Biochemist: Our target is a DUF2187 domain-containing protein from Lactobacillales, possibly just one domain of it, and the binder is a nanobody.

Target sequence: MEIVDYLAKRVKIVSIENKIWIGRVSDYTTSADNDDEGEYICITPESGKLQGQPVVFYPNEIKKIELI

Starting nanobody: QVQLQESGGGLVQAGGSLKLSCTASGLTFSNYALGWFRQIARKKREFVASIFKNGRYSNYLDSVKGRFIISRDDAKNTLYLQMNSLKPEDTAVYYCAARERSRGGIEAEDYDYWGQGTQVTVSS

Folding the sequences together gives this model.
Amino acid sequence: MEIVDYLAKRVKIVSIENKIWIGRVSDYTTSADNDDEGEYICITPESGKLQGQPVVFYPNEIKKIELI
Amino acid sequence: QVQLQESGGGLVQAGGSLKLSCTASGLTFSNYALGWFRQIARKKREFVASIFKNGRYSNYLDSVKGRFIISRDDAKNTLYLQMNSLKPEDTAVYYCAARERSRGGIEAEDYDYWGQGTQVTVSS
Repeated sequence: MEIVDYLAKRVKIVSIENKIWIGRVSDYTTSADNDDEGEYICITPESGKLQGQPVVFYPNEIKKIELI
Repeated sequence: QVQLQESGGGLVQAGGSLKLSCTASGLTFSNYALGWFRQIARKKREFVASIFKNGRYSNYLDSVKGRFIISRDDAKNTLYLQMNSLKPEDTAVYYCAARERSRGGIEAEDYDYWGQGTQVTVSS
């Protein structure tokens, strides 16, 4: 998947923990900017325990991501 | 053999500060996401804070955000929790935890290794 394509979009993520995260993708970091340790996105969840905090997702932490 | 050990707990007056530490043997923290949980008697361990493997992001329980600061020093194989503006509601046993992932989880079941716990008691 190309996680950069979700930047600034509202998404639903099903994580590898089988948790559902809903929020806007607020940041994208390239692997190069992450010391070659992989690219990731941040979402800002709309609800739940981490509402309003940036939550990082690497591609291998995402079971499913979809625009909503 | 993996062992995580917390220290720095104790009795403190409301409004005061404590700094918890957690060190590990048999485990290199730089390969792990790390977290702090707390437990009040007979309740489930409650998420307090987590810090990503690379140290760039941290997440907090809403009631401690702005008062507690999680940090890591991978050169010393040590995790910290700076606790400021302590309230009686913060009284609990605090646990250090490590997860073989880049992102910390918010549930106790997400973590692979645990410390023994350190008591923090905040008097009014």

Where does the nanobody sit?

Structural biologist: Mainly through CDR2 and CDR3, it covers strands bearing the target's Y40, C42, V56 and F57, along with loops bearing E17, N34, L50 and Q53. Numbering runs sequentially along each chain, without an antibody scheme. Every structure and binding outcome here is predicted rather than measured.

Biochemist: The first trial combines Y57L in CDR2 with D110Y in CDR3. What happens?

Structural biologist: The pair is predicted to diminish binding sharply. The binder's Y57 hydrogen-bonds to target D27 and rests against Y40, C42 and V56, while its D110 lies near the similarly charged target E17. The variant cannot be placed reliably. Losing the aromatic ring may outweigh any relief of repulsion, but the two effects are not separated.

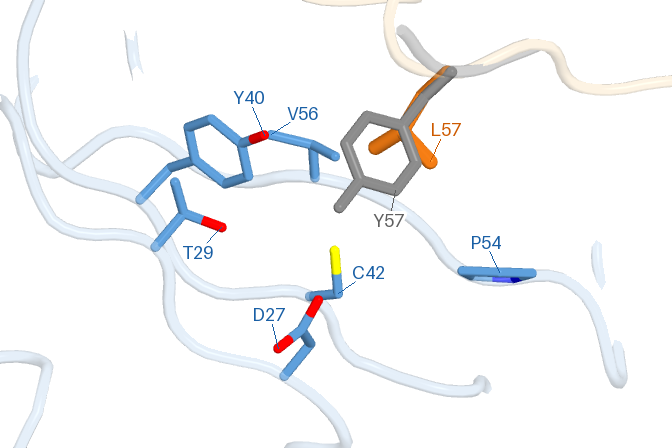
Y57L laid onto the earlier design's pose, with the old side chain gray, the new one orange, and target residues including D27, Y40 and V56 blue. In every panel, a dashed line is a polar contact in that particular model; the discussion ignores those that don't recur across predictions.

Biochemist: What about G104A in CDR3?

Structural biologist: Expected affinity is about the same. Neither glycine nor alanine makes a lasting target contact. Packing drops away between binder Y57 and target C42, and between binder I106 and target K19, at no evident cost.

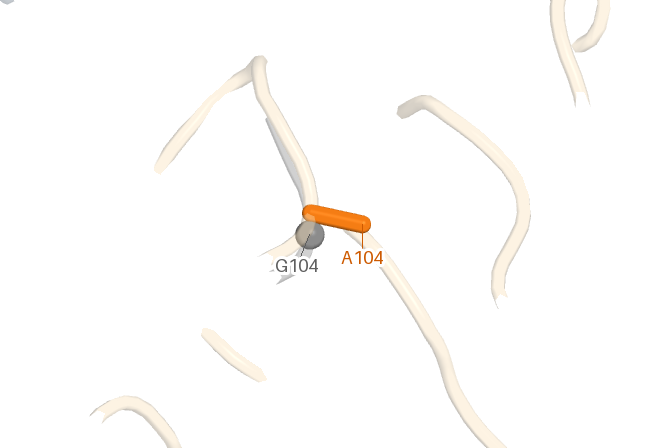
G104A, with no target residue near enough to draw.

Biochemist: And a larger ring, with Y57W?

Structural biologist: Predicted binding hardly changes. Tryptophan still lies against target Y40 and V56, but gives up the D27 hydrogen bond and the C42 contact. That suggests aromatic packing matters more here than the tyrosine hydroxyl.

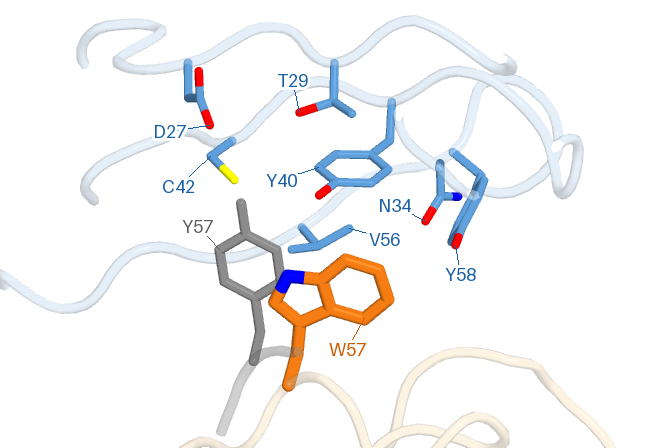
Y57W among target residues including D27, Y40, C42 and V56.

Biochemist: How does Y57Q compare?

Structural biologist: It is expected to reduce affinity. No dependable pose emerges, so the new contacts are unknown. Glutamine can form hydrogen bonds, but presumably cannot replace a broad ring lying over target Y40, C42 and V56.

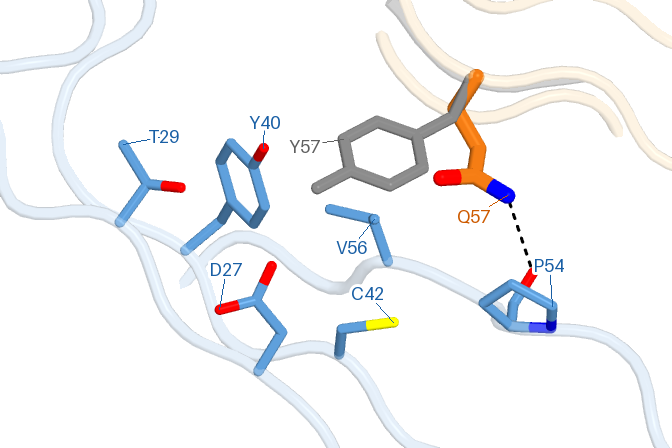
Y57Q with target D27, Y40, C42 and V56.

Biochemist: What does N59F do, further along CDR2?

Structural biologist: It is predicted to diminish binding greatly. The asparagine touches target L50 and hydrogen-bonds to Q53 and the backbone of P54. Phenylalanine is bulkier and its side chain can make neither bond, which may be why the variant finds no convincing placement.

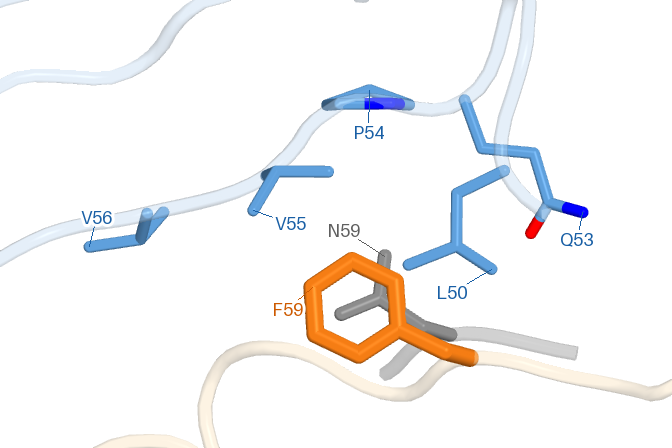
N59F beside target L50, Q53 and P54.

Biochemist: And its neighbor, with S58A?

Structural biologist: Affinity is expected to hold roughly steady. Both side chains only graze target Q53, so the hydroxyl seems dispensable. Elsewhere, target K19 switches its salt bridge from binder E107 to D110.

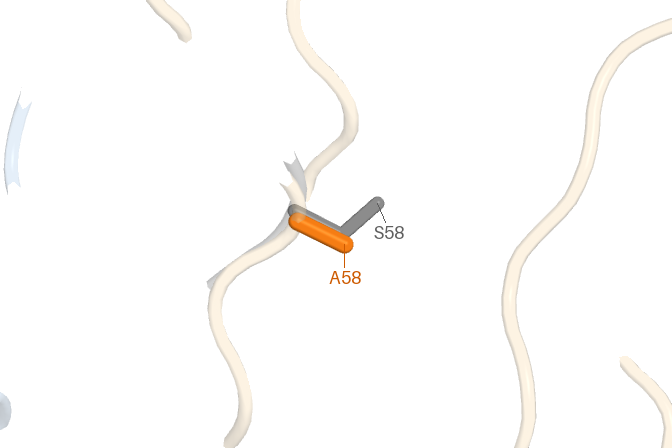
S58A, with no target residue within drawing range.

Biochemist: The next trial pairs N31R in CDR1 with G104A. What comes of it?

Structural biologist: There is little difference in predicted binding. Neither position engages the target consistently before or after mutation, so the added positive charge apparently finds no partner.

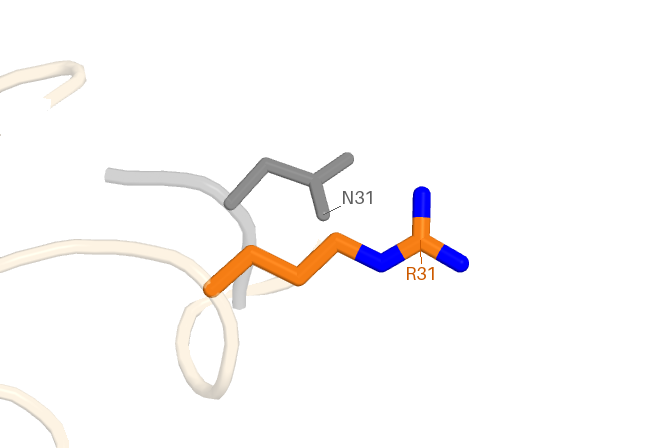
N31R, with no target residue close enough to show.

Biochemist: What if CDR3 loses a charge through R99I?

Structural biologist: Expected affinity stays level, and the starting nanobody remains the best design so far. The arginine forms a salt bridge with target E17, whereas isoleucine has no stable contact. Binder R101 takes up a bridge to E17, which plausibly compensates.

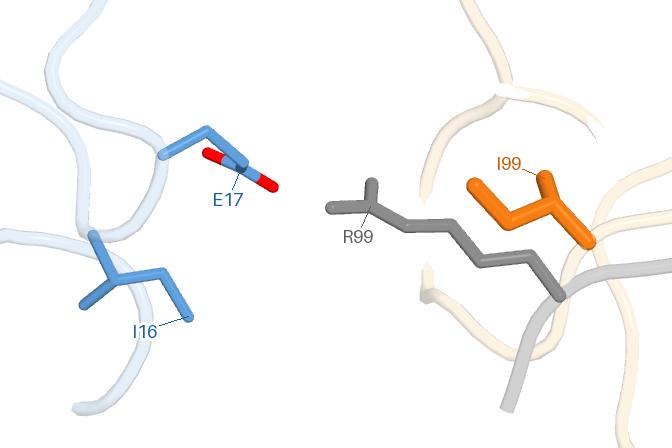
R99I near target I16 and E17.

Biochemist: How do S58P and G104A fare together?

Structural biologist: They are predicted to boost binding, and both are carried forward. Proline, like serine, only brushes target Q53, and position 104 still has no lasting contact. Elsewhere, binder F47 meets target L50, and binder K53 and R56 hydrogen-bond to target N34 and Y40 respectively, while some other hydrogen bonds disappear. Both mutations restrict the backbone, so they may favor a useful loop shape. G104A alone was neutral, which points to the proline or the combination.

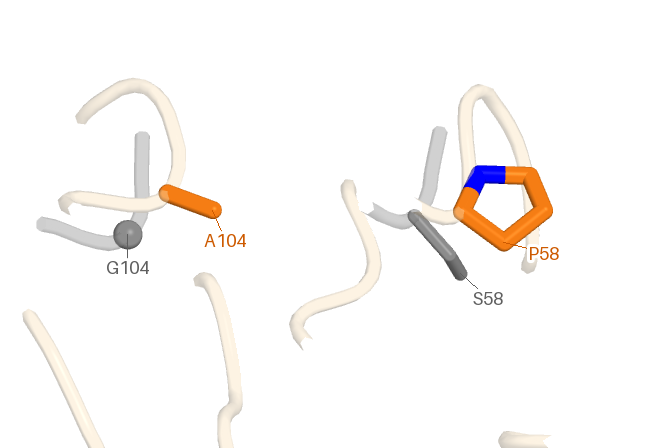
S58P and G104A, with no target residue near enough to appear.

Biochemist: On that background, what about Y57W with I106P?

Structural biologist: This pair is expected to enhance affinity and becomes the best design so far. Tryptophan replaces the tyrosine's hydrogen bond to target D27 with one to Y40, and lies against D27, C42, P54 and V56. Proline keeps the isoleucine's contacts with target W21, K49 and L50, but not K19. Since Y57W was neutral earlier, a stiffer CDR3 may contribute, though neither mutation is tested alone here.

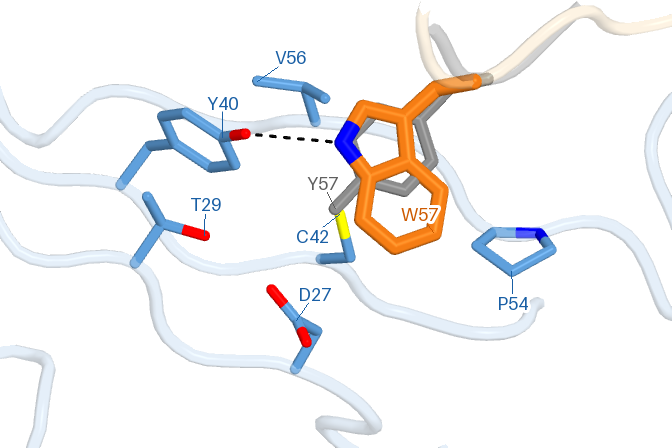
Y57W with target D27, Y40, C42, P54 and V56.

Biochemist: Next come R103T and G105V, both in CDR3. What is the result?

Structural biologist: Together they are predicted to diminish binding severely. Threonine gives up the arginine's salt bridge to target E17, keeps contact with F57 and E61, and hydrogen-bonds to the V56 backbone. Valine reaches target W21, where glycine had no steady partner. Binder K53 also loses its links to target N34 and E37. With gains and losses mixed, the contacts do not readily explain so large a drop.

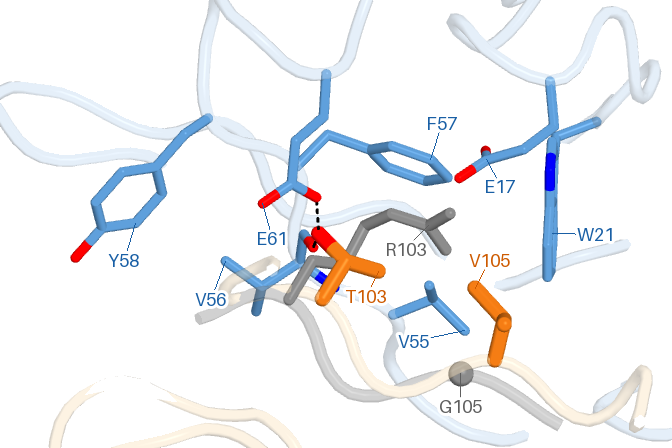
R103T and G105V amid target E17, W21, V56, F57 and E61.

Biochemist: And R103T with A33L in CDR1?

Structural biologist: That combination is expected to enhance affinity, and both mutations are kept. Threonine again gives up the bridge to target E17, sits against F57, and hydrogen-bonds to the V56 backbone. It now adds a further hydrogen bond to target E61, as does the backbone of binder S102. Neither alanine nor leucine at 33 steadily touches the target, so any contribution is probably indirect, perhaps through supporting CDR3.

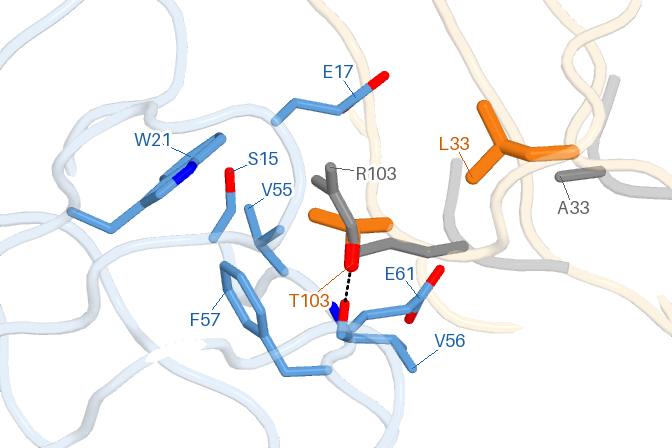
R103T and A33L with target E17, V56, F57 and E61.

Biochemist: What follows from W57Y plus T103S?

Structural biologist: They are expected to reduce affinity substantially. Tyrosine retains most of the tryptophan's packing and regains the hydrogen bond to target D27. Serine, however, only skims target V55 and V56, losing the threonine's hydrogen bonds and F57 contact. I suspect threonine's methyl group helps seat its hydroxyl, although the paired mutation leaves that uncertain.

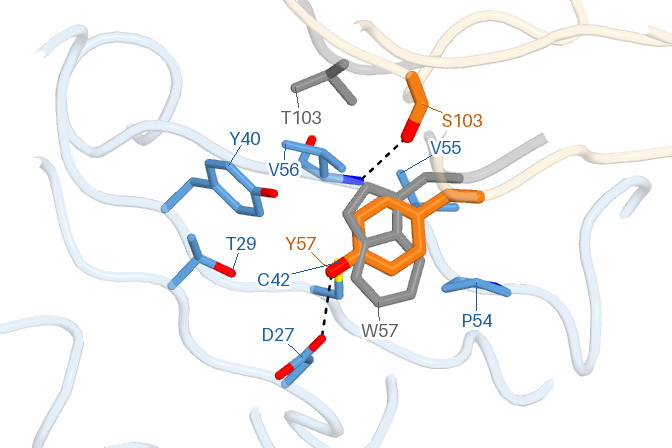
W57Y and T103S with target D27, Y40, V55 and V56.

Biochemist: How about N54R in CDR2?

Structural biologist: Predicted binding is essentially unchanged, so asparagine stays. Its hydrogen bond to target D35 gives way to arginine packing there, hydrogen bonds to N34 and a salt bridge with E37. Meanwhile binder K53 and R56 lose hydrogen bonds to the target, so the gains and losses may cancel.

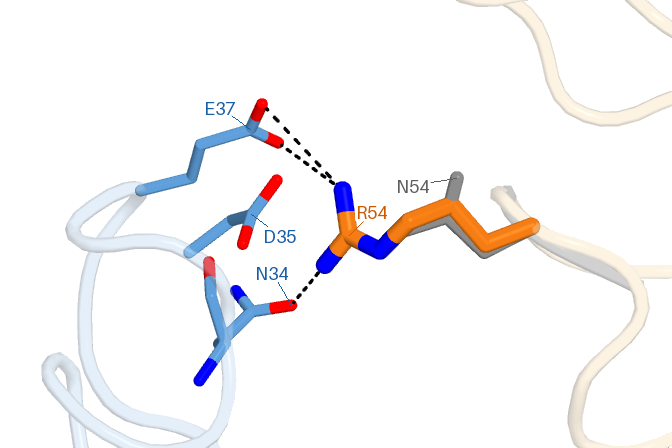
N54R beside target N34, D35 and E37.

Biochemist: What do R101K and A104L do?

Structural biologist: These mutations are predicted to diminish binding markedly. Lysine keeps the arginine's contact with target I16 but lacks its salt bridge to E17. Leucine presses against target V55 and F57, whereas alanine only grazed the surface, and binder T103 loses its bond to the target V56 backbone. The missing bridge, crowding by leucine, or both could be responsible.

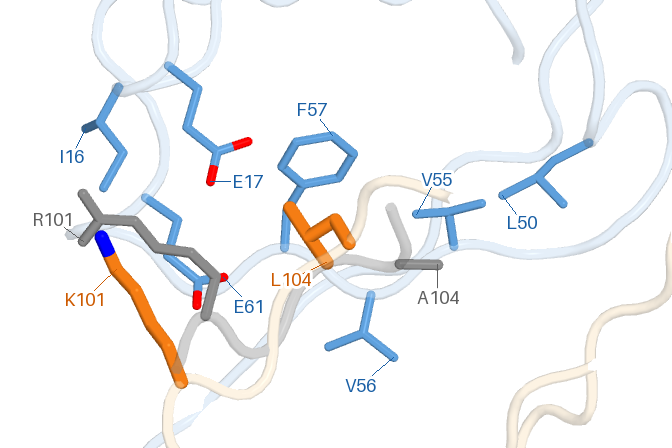
A104L and R101K with target I16, E17, V55 and F57.

Biochemist: And R99A together with T103P?

Structural biologist: The pair is expected to reduce affinity by a wide margin. Alanine loses the salt bridge to target E17. Proline touches target F57 and E61 but, having neither a hydroxyl nor a backbone NH, makes none of the threonine's hydrogen bonds. Because R99I was tolerated in the starting design, T103P seems the likelier cause.

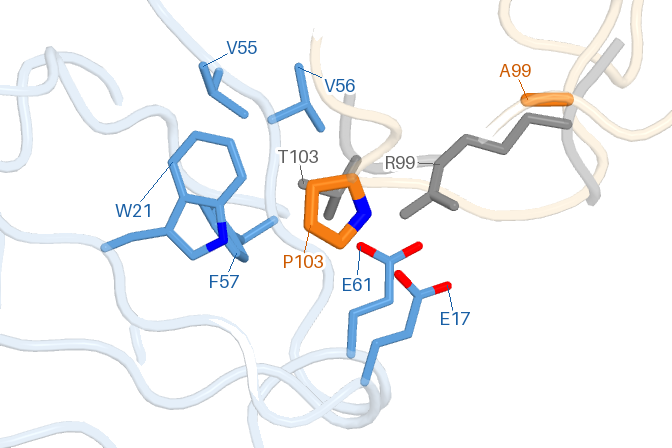
T103P and R99A near target E17, V56, F57 and E61.

Biochemist: What does G105V do on its own in the best design so far?

Structural biologist: It is predicted to boost binding, and it is kept. Glycine had no stable contact, while valine leans on target K19. Binder E107 gains a salt bridge to that lysine, and binder T103 meets target W21 while losing its hydrogen bonds to E61. This design differs from the unfavorable R103T and G105V variant only by A33L, so the leucine matters in this setting, although direct contacts do not show why.

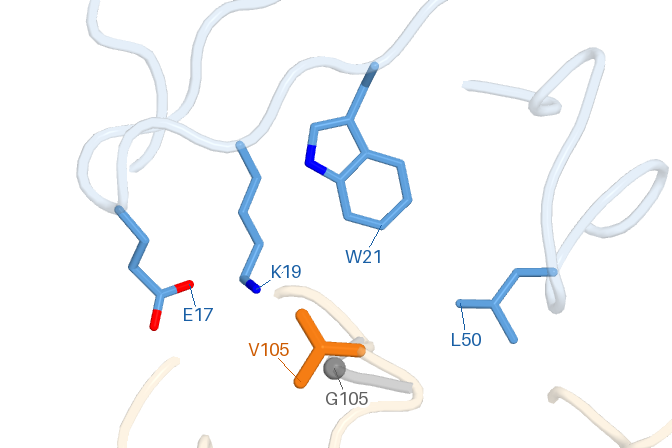
G105V with target E17, K19, W21 and L50.

Biochemist: From there, what about N59Y with R99H?

Structural biologist: They are expected to reduce affinity steeply. Binder N59 lies against target L50 and Q53 and hydrogen-bonds to the P54 backbone, while binder R99 pairs with target E17. The variant has no trustworthy pose. Its resemblance to N59F suggests that a large ring fits poorly at 59, but the histidine may also contribute.

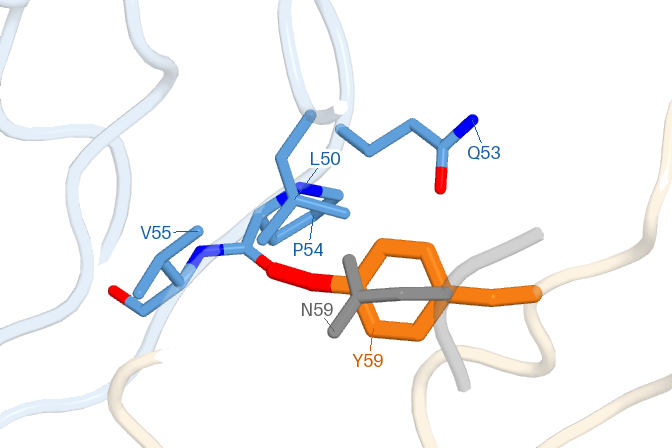
N59Y beside target L50, Q53, P54 and V55.

Biochemist: Which design comes out best overall?

Structural biologist: The one carrying A33L, Y57W, S58P, R103T, G104A, G105V and I106P. Together these are predicted to boost binding greatly over the start, and the interface is modelled with confidence.

Final nanobody: QVQLQESGGGLVQAGGSLKLSCTASGLTFSNYLLGWFRQIARKKREFVASIFKNGRWPNYLDSVKGRFIISRDDAKNTLYLQMNSLKPEDTAVYYCAARERSTAVPEAEDYDYWGQGTQVTVSS

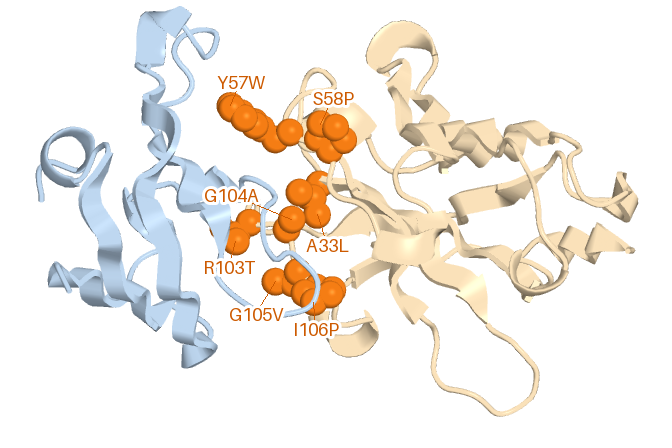
The whole final complex, with the target pale blue, the binder pale orange, and side chains that differ from the start as orange spheres.

Biochemist: So what does this target want from a binder?

Structural biologist: In CDR2, the predictions favor an aromatic residue at 57, tyrosine or tryptophan, spread over target Y40, C42 and V56, with binder F52 packing alongside. They also favor a compact asparagine at 59, which hydrogen-bonds to the target P54 backbone.

In CDR3, they favor an arginine within reach of target E17, supplied by binder 99 or 101. With leucine at binder 33, they prefer threonine at 103, against target F57 and the V56 backbone, and valine at 105, against target K19, which also pairs with binder E107. Prolines at 58 and 106 and a small alanine at 104 belong to favorable combinations, possibly by shaping the loops.

The predictions argue against leucine or glutamine at 57 and large rings at 59. Serine or proline at 103, and lysine at 101 with leucine at 104, also appear in poor variants, though much of this evidence comes from paired mutations. Extra contacts alone do not ensure better predicted binding, and a mutation is best judged alongside its neighbors, including those that make no steady contact with the target.